Our starting design is a 64-residue minibinder, modelled against a bacterial DUF5615 domain-containing protein with its fourth strand paired to a strand of the target.

Target sequence: MKVQNLRFLTDENISPKVTFFLRQQGIDVLDAKEEMWQGKADKYLMEQSYLDNRFILTHDSDFGKLAIYEGQKYHGIVYLRLRNVKFHNVIKVLEKLLPIEFDSLSRTLIVVEDARIRIRQPSEEDSG

Starting binder: NKEIIKRREKILRRFQGKSIYKKIKFEKIKKGNQVYLIFEKNGYIRKLSVDDDGWIVIELRPAQ

Here is the predicted structure of the unmutated complex.
Amino acid sequence: MKVQNLRFLTDENISPKVTFFLRQQGIDVLDAKEEMWQGKADKYLMEQSYLDNRFILTHDSDFGKLAIYEGQKYHGIVYLRLRNVKFHNVIKVLEKLLPIEFDSLSRTLIVVEDARIRIRQPSEEDSG
Amino acid sequence: NKEIIKRREKILRRFQGKSIYKKIKFEKIKKGNQVYLIFEKNGYIRKLSVDDDGWIVIELRPAQ
């Protein structure tokens, strides 16, 4: 499964030009601003993304904190931790991310930085 | 320390043992407490490691 085969929910802080780029690649993208969800809590967005099997695409670290520290249910998160958040740079970074392949991405946190990608997947889910 | 290296190798082997990576020949480099798996795919050299928090780290550089 490539990252480009995922379905996304773009946070209100993601440029509409980024949403358009993803859709041009044939990706199913739900945009929080188009849904009139600006002003909704991050937990609401995570709940909607979980129910609809969408990865949240965001510049906001708070989604990762909700997932890891508060145990909020989620399908997946792409956190863009970039120094340059202008849409051209975001698109350039996404072009590198989208063709990366994984066997499974459910419950995966992907942190995208300027020079590297950090990935956390559940490993302690077994009842033990 | 051997236990840190063994843990990082286990995480990396689980990642590389997935069906899409089984045919890829990895170069393995050990340096201090770190293990790197290095390979080329789709025009990029990819360098995989595990950080202190247990995250898989992927560095990408153009191959040429």

All structures and binding outcomes here are computed, and none has been tested by experiment.

Binder Ile56 and Ile58 form backbone hydrogen bonds with target Ile119 and Ile117, respectively. Binder Trp55 lies across target Leu109, Val111, Arg118, Ile119 and Arg120, while binder Phe15 rests on target Phe102. Salt bridges join binder Lys41 to target Glu101 and binder Asp51 to target Arg118.

From here on, residues belong to the binder unless marked as the target's. Each design is compared with the parent sequence, the best one so far.

Does swapping Lys18 to Ile and Ile56 to Met hurt binding?

Prediction: Yes, it hurts, and the parent sequence stays. In the second helix, Ile18 settles against target Phe102 and Asp103, where lysine only grazes the latter. Met56 keeps its backbone bond and adds packing against target Ile119, but Ile20 loses target Phe102. New contacts do not guarantee improvement, and neither swap can be blamed alone.

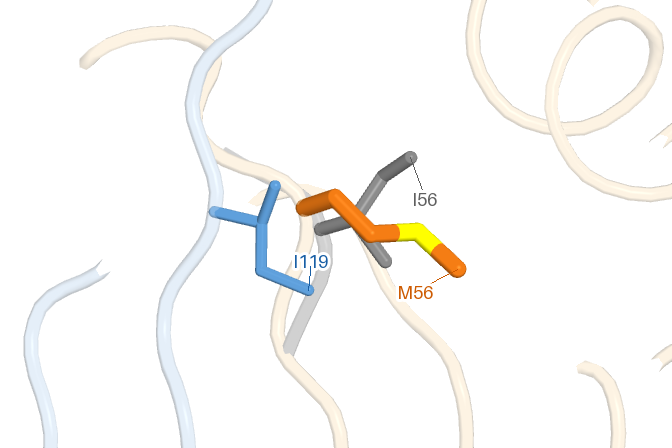
Ile56 to Met beside target Ile119, with the old side chain in gray, the new in orange and target residues in blue. Only one of the repeated predictions is pictured each time, with dashes for its possible hydrogen bonds; the text counts only contacts that most of the models share.

Can you say whether Ile58 to Val raises binding?

Prediction: It doesn't; it lowers it, so Ile58 stays. Valine preserves the backbone bond to target Ile117 but, being a carbon smaller, no longer rests against target Ile119. Ile20 also leaves target Phe102. Position 58 may need more hydrophobic bulk than valine offers.

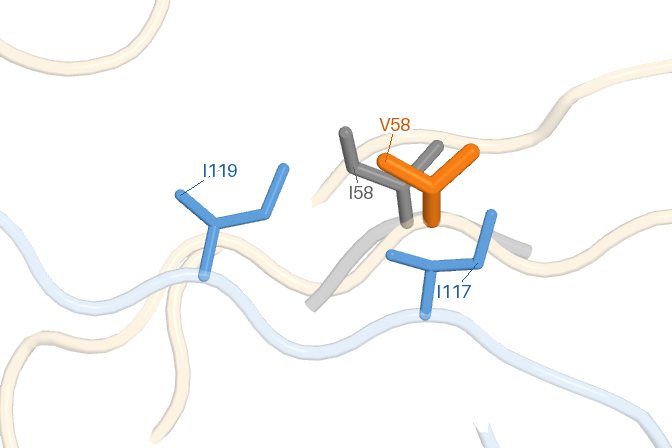
Ile58 to Val, with target Ile117 and Ile119.

Would the Ile20 to Leu design bind more weakly than the parent sequence, or more strongly?

Prediction: Probably neither; they are roughly equal, and the swap is not kept. This second-helix residue holds on to target Glu101 and gives up target Phe102, a contact that appears dispensable here.

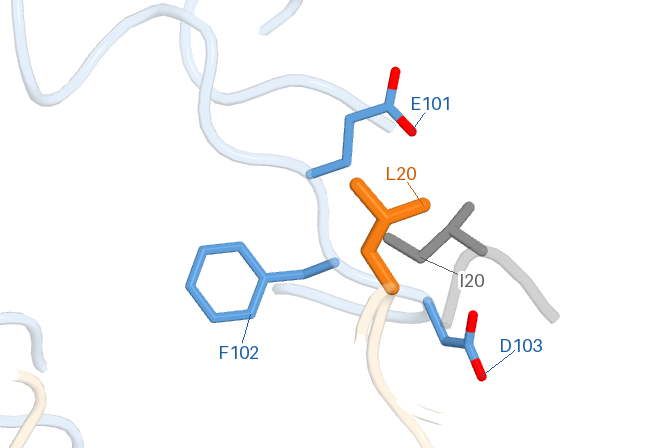
Ile20 to Leu, with target Glu101, Phe102 and Asp103.

How would you characterise the impact of Leu60 to Pro on the bound state?

Prediction: The bound state is destabilised, so Leu60 remains. Leucine brushes target Lys96, Ile100, Ala115 and Ile117, whereas the proline design cannot be placed reliably. Proline lacks a backbone amide hydrogen and restricts backbone geometry, so it plausibly distorts the pairing strand.

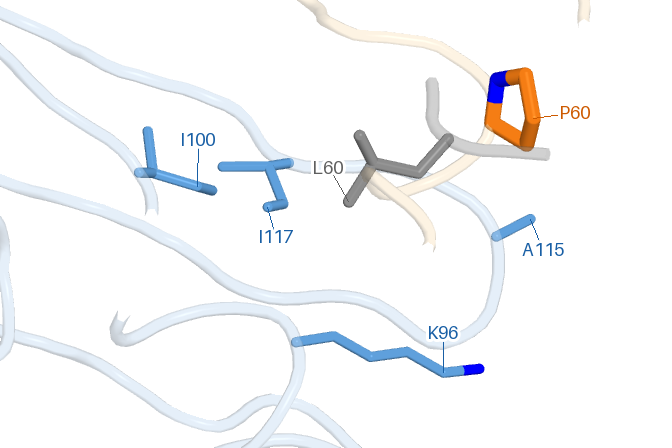
Leu60 to Pro, with target Lys96, Ile100, Ala115 and Ile117.

What change in predicted affinity results from Arg46 to Gln?

Prediction: Affinity rises, and this design becomes the parent sequence. Arg46, in the third strand, only skims target Ile100, and glutamine makes no lasting contact. Ile20 also slips off target Glu101 and Phe102. Removing a charge near a hydrophobic residue might help, but the contacts do not explain the gain.

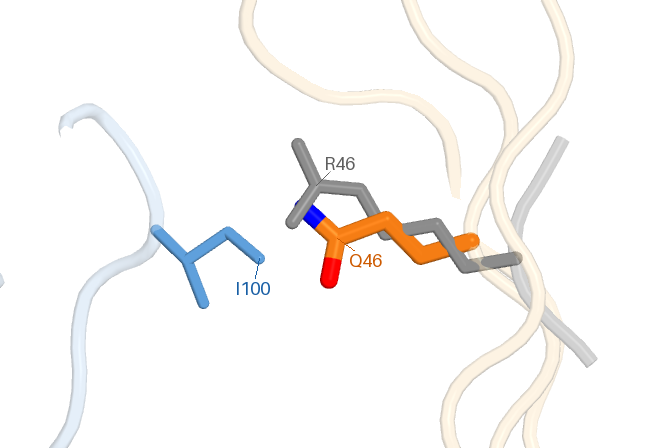
Arg46 to Gln, with target Ile100.

Does combining Ser19 to Glu with Ile20 to Leu hurt binding?

Prediction: No, it helps, and both second-helix swaps are carried forward. Position 19 loses a faint contact with target Asp103, while Leu20 restores packing against target Glu101. Leucine alone makes little difference in the earlier parent sequence, but there Ile20 already reaches that glutamate, so we cannot credit either swap separately.

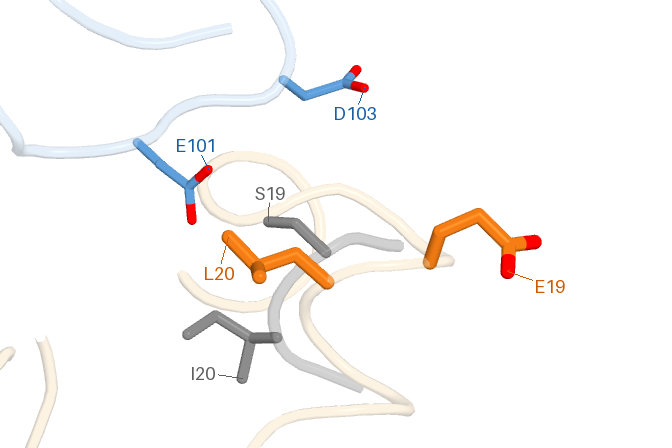
Ser19 to Glu and Ile20 to Leu, with target Glu101 and Asp103.

Would you say that Gln16 to Leu raises binding?

Prediction: It does, and Leu16 joins the parent sequence. Either residue at this first-helix position only grazes target Glu101, Phe102 and Asp103. The difference appears in a loop, where Asn42 now leans on target Pro99 and hydrogen-bonds to its backbone. Leucine may act indirectly, by adjusting how the binder sits.

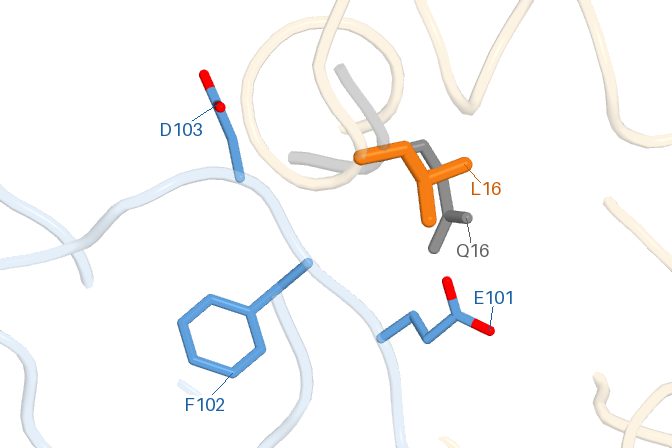
Gln16 to Leu, with target Glu101, Phe102 and Asp103.

Would Arg14 to His make binding weaker or stronger?

Prediction: Probably neither, so Arg14 stays. Both side chains make glancing contact with target Asp103 from the first helix, and histidine also brushes target Gln121. Such light contacts seem to count for little.

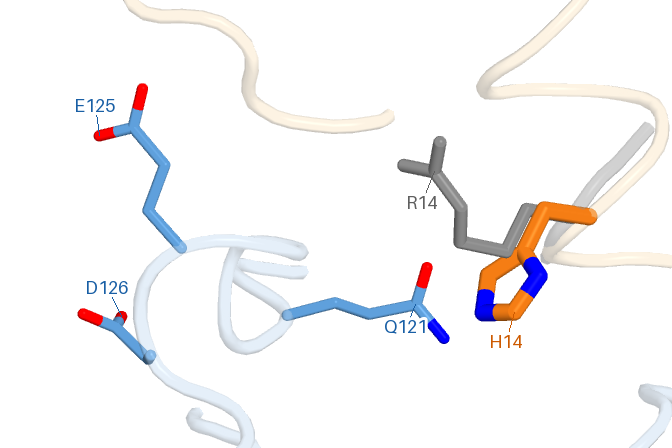
Arg14 to His, with target Gln121, Glu125 and Asp126.

What impact does Arg7 to Met have on the bound state?

Prediction: The bound state is essentially unaltered, and the parent sequence stands. Neither residue engages the target steadily from this part of the first helix, which may be why the charge is expendable.

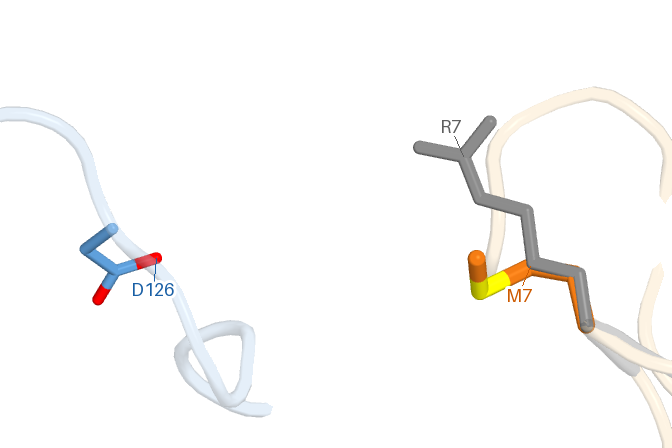
Arg7 to Met, with target Asp126.

How does predicted affinity respond to Tyr44 to Phe?

Prediction: It holds steady, and Tyr44 is retained. Either ring lies against target Lys96 from the third strand. Since phenylalanine lacks only the hydroxyl, that group appears to contribute little.

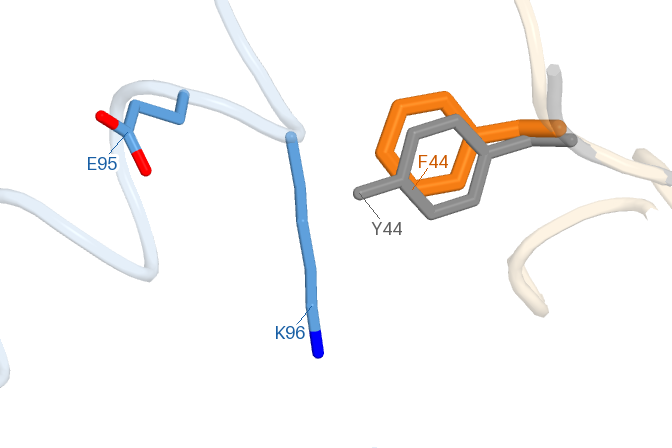
Tyr44 to Phe, with target Glu95 and Lys96.

Do Ile56 to Val and Ile58 to Glu together hurt binding?

Prediction: Yes, severely, and both are discarded. The binder shifts and its strand slips by two residues: position 56 bonds to target Gln121 instead of target Ile119, and position 58 to target Ile119 instead of target Ile117. Position 58 stops packing against target Ile100, and Phe15 loses target Phe102, Asp103 and Ile119. New contacts, including a salt bridge from Lys41 to target Asp103, do not compensate. A charge in a hydrophobic site is a plausible cause, though neither swap is tested alone.

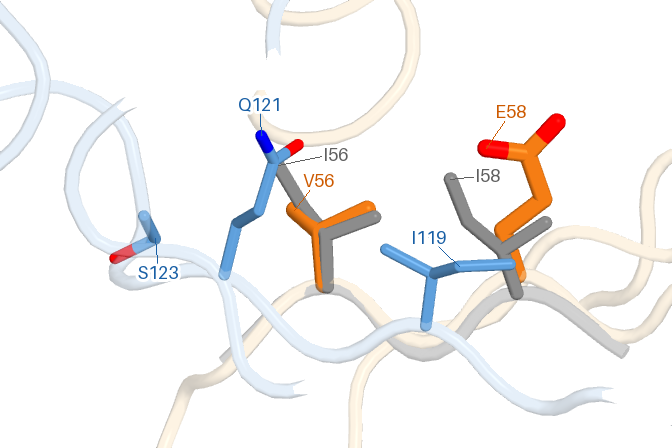
Ile58 to Glu and Ile56 to Val, with the old binder laid onto the new pose beside target Ile119, Gln121 and Ser123.

Can you say whether Asp51 to Glu raises binding?

Prediction: It doesn't; binding is flat, and Asp51 stays. The longer acid, on the third strand, keeps the salt bridge to target Arg118 and adds one to target Arg116, while Asn42 gains a hydrogen bond to target Glu101. The cost of shedding water and ordering flexible side chains may cancel these gains.

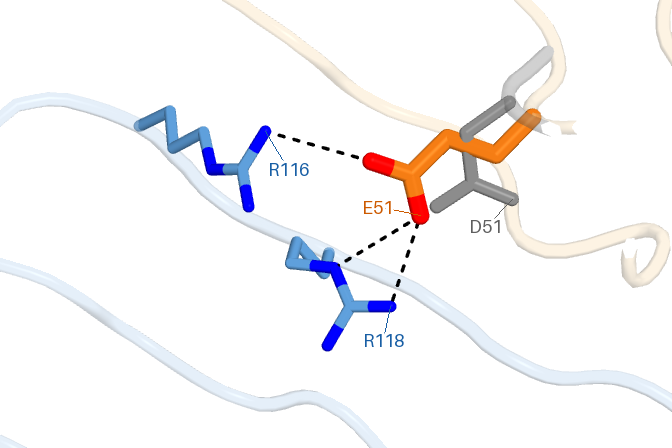
Asp51 to Glu, with target Arg116 and Arg118.

Would the Leu16 to Phe design bind less tightly than the parent sequence, or more?

Prediction: Most likely about equally, so Leu16 remains. The ring still only skims target Glu101, Phe102 and Asp103. Lys41 loses its packing against target Glu101, Asn42 its hydrogen bond to target Pro99, and Asp51 its salt bridge to target Arg118. The contacts do not explain why these losses cost so little.

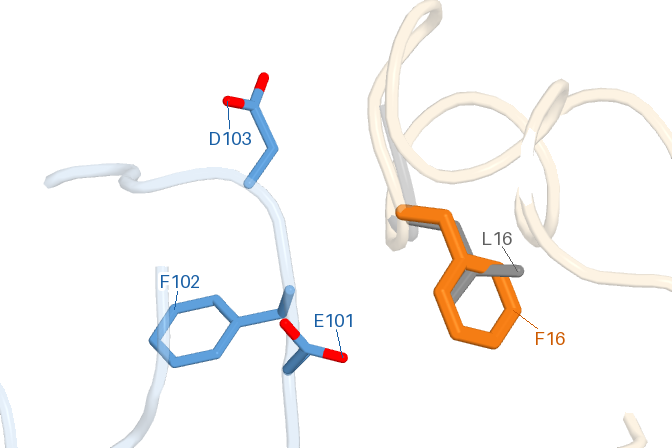
Leu16 to Phe, with target Glu101, Phe102 and Asp103.

How would you characterise the effect of Ile58 to Trp on the bound state?

Prediction: Its stability is about the same, and Ile58 is kept. Tryptophan preserves the backbone bond to target Ile117 and the packing against target Ile100, and also reaches target Phe102 and Ile119. Ile56 and Leu60 gain packing, while Lys41, Asn42 and Val57 lose some. The site seems to accept a larger hydrophobic residue, with gains and losses balancing.

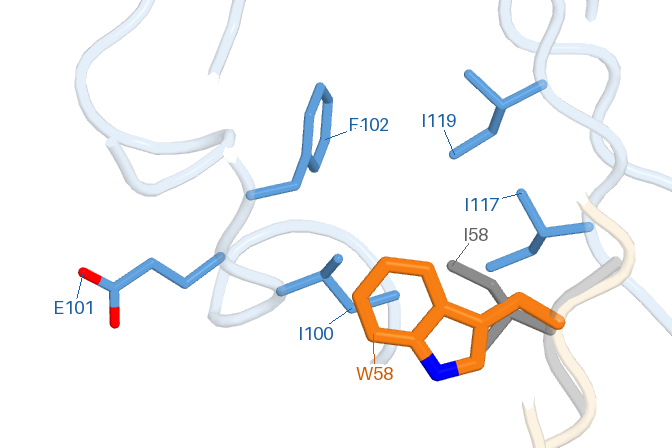
Ile58 to Trp, with target Ile100, Phe102, Ile117 and Ile119.

What happens to predicted affinity with Leu48 to His and Glu59 to Trp?

Prediction: It rises, and both swaps enter the parent sequence. On the pairing strand, Trp59 lies against target Arg116, where glutamate only brushes target Ala115 and Arg116. Position 48, in the third strand, has no stable target contact before or after. Asn42 trades packing against target Pro99 for a hydrogen bond to target Glu101, Tyr44 picks up that proline, and Leu60 meets target Ile100. This design alone cannot tell us which swap matters.

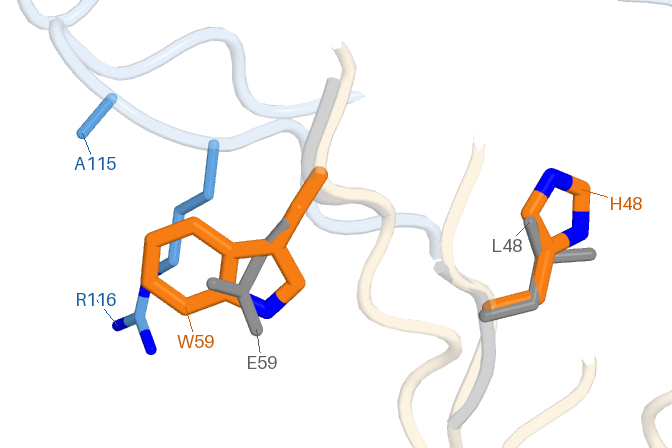
Glu59 to Trp and Leu48 to His, with target Ala115 and Arg116.

Does pairing Leu20 to Tyr with Leu60 to Trp hurt binding?

Prediction: Yes, greatly, so neither is kept. Tyr20 still rests on target Glu101, but Trp60 leaves target Ile100 for target Lys96, Arg116 and Ile117. Asn42 loses its hydrogen bonds to target Pro99 and Glu101, and Lys41 its packing against the latter. The added bulk may displace this part of the binder, though either swap could be responsible.

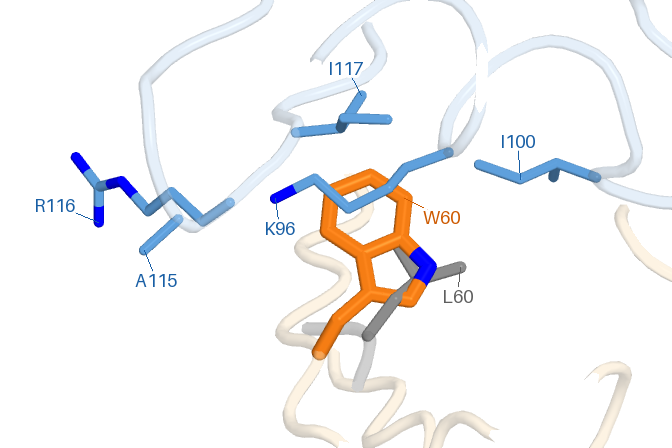
Leu60 to Trp, with target Lys96, Ile100, Arg116 and Ile117.

Would you say that the reversal Trp59 to Glu raises binding?

Prediction: It doesn't; binding is flat, and Trp59 stays. Packing against target Arg116 fades to light contact with target Ala115 and Arg116 at no clear cost. This suggests that His48 accounts for much of the earlier gain, perhaps through the binder's own fold.

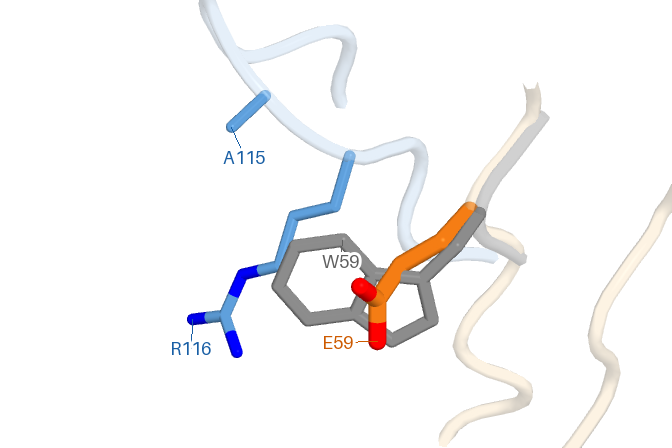
Trp59 to Glu, with target Ala115 and Arg116.

Would Lys10 to Phe give weaker or stronger binding?

Prediction: Probably neither, and the parent sequence is unchanged. Lysine grazes target Glu124 from the first helix, and phenylalanine finds no regular partner, so there seems little to lose or gain.

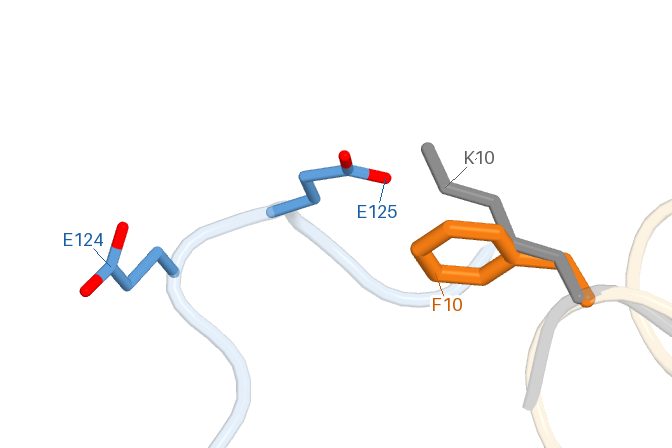
Lys10 to Phe, with target Glu124 and Glu125.

How do Leu20 to Phe and Trp55 to Lys affect the bound state?

Prediction: It is strongly destabilised, and both swaps are dropped. Phe20 keeps contact with target Glu101, but Lys41 loses its salt bridge there. Of the broad patch under Trp55, lysine packs against only target Arg120, and it brings a positive charge close to target Arg118 and Arg120. Lost hydrophobic cover and repulsion are likely causes, although Phe20 may contribute.

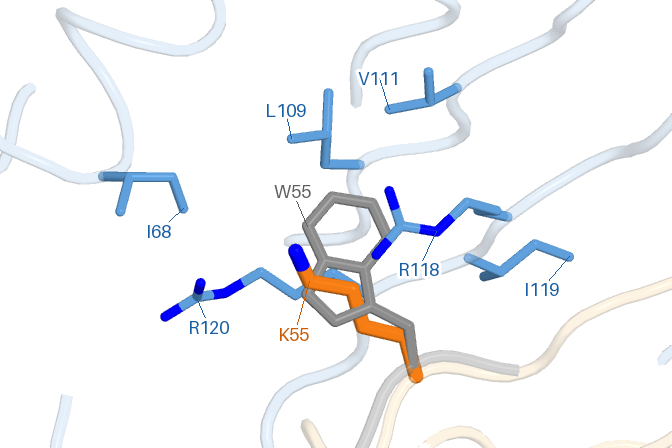
Trp55 to Lys, with target Leu109, Val111, Arg118, Ile119 and Arg120.

The best design overall carries Gln16 to Leu, Ser19 to Glu, Ile20 to Leu, Arg46 to Gln, Leu48 to His and Glu59 to Trp. It is predicted to bind far better than the start, with a confidently modelled interface.

Final binder: NKEIIKRREKILRRFLGKELYKKIKFEKIKKGNQVYLIFEKNGYIQKHSVDDDGWIVIWLRPAQ

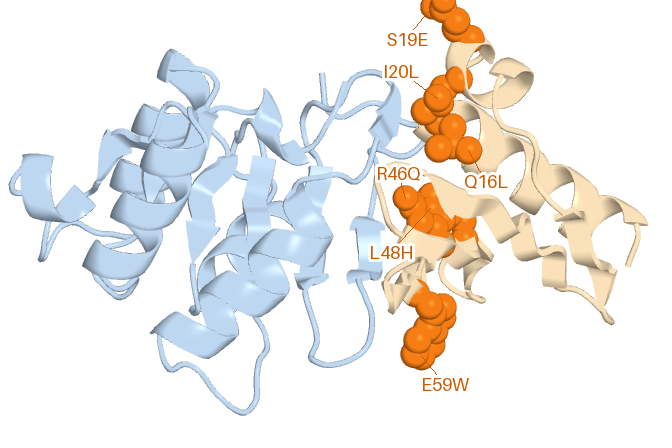
The final complex, with the target in pale blue, the binder in pale orange and side chains that differ from the start as orange spheres.

So what does this target want? The predictions favour a strand whose positions 56 and 58 pair with the backbone of target Ile119 and Ile117. Along it, they favour tryptophan at 55 over the patch around target Leu109 and Val111, a hydrophobic residue larger than valine at 58, and leucine at 60 against target Ile100.

Around that strand, the best model has Phe15 against target Phe102, Leu105 and Ile119, Leu20 and the positive Lys41 at target Glu101, the polar Asn42 bonding to target Pro99 and Glu101, and an aromatic ring at 44 against target Lys96. Leu16, Gln46 and probably His48 are favoured too, despite little direct contact.

The predictions argue against valine at 58 and proline at 60. On the less certain evidence of paired swaps, they also disfavour a negative charge at 58, a positive charge at 55, and bulky rings at 20 and 60 together.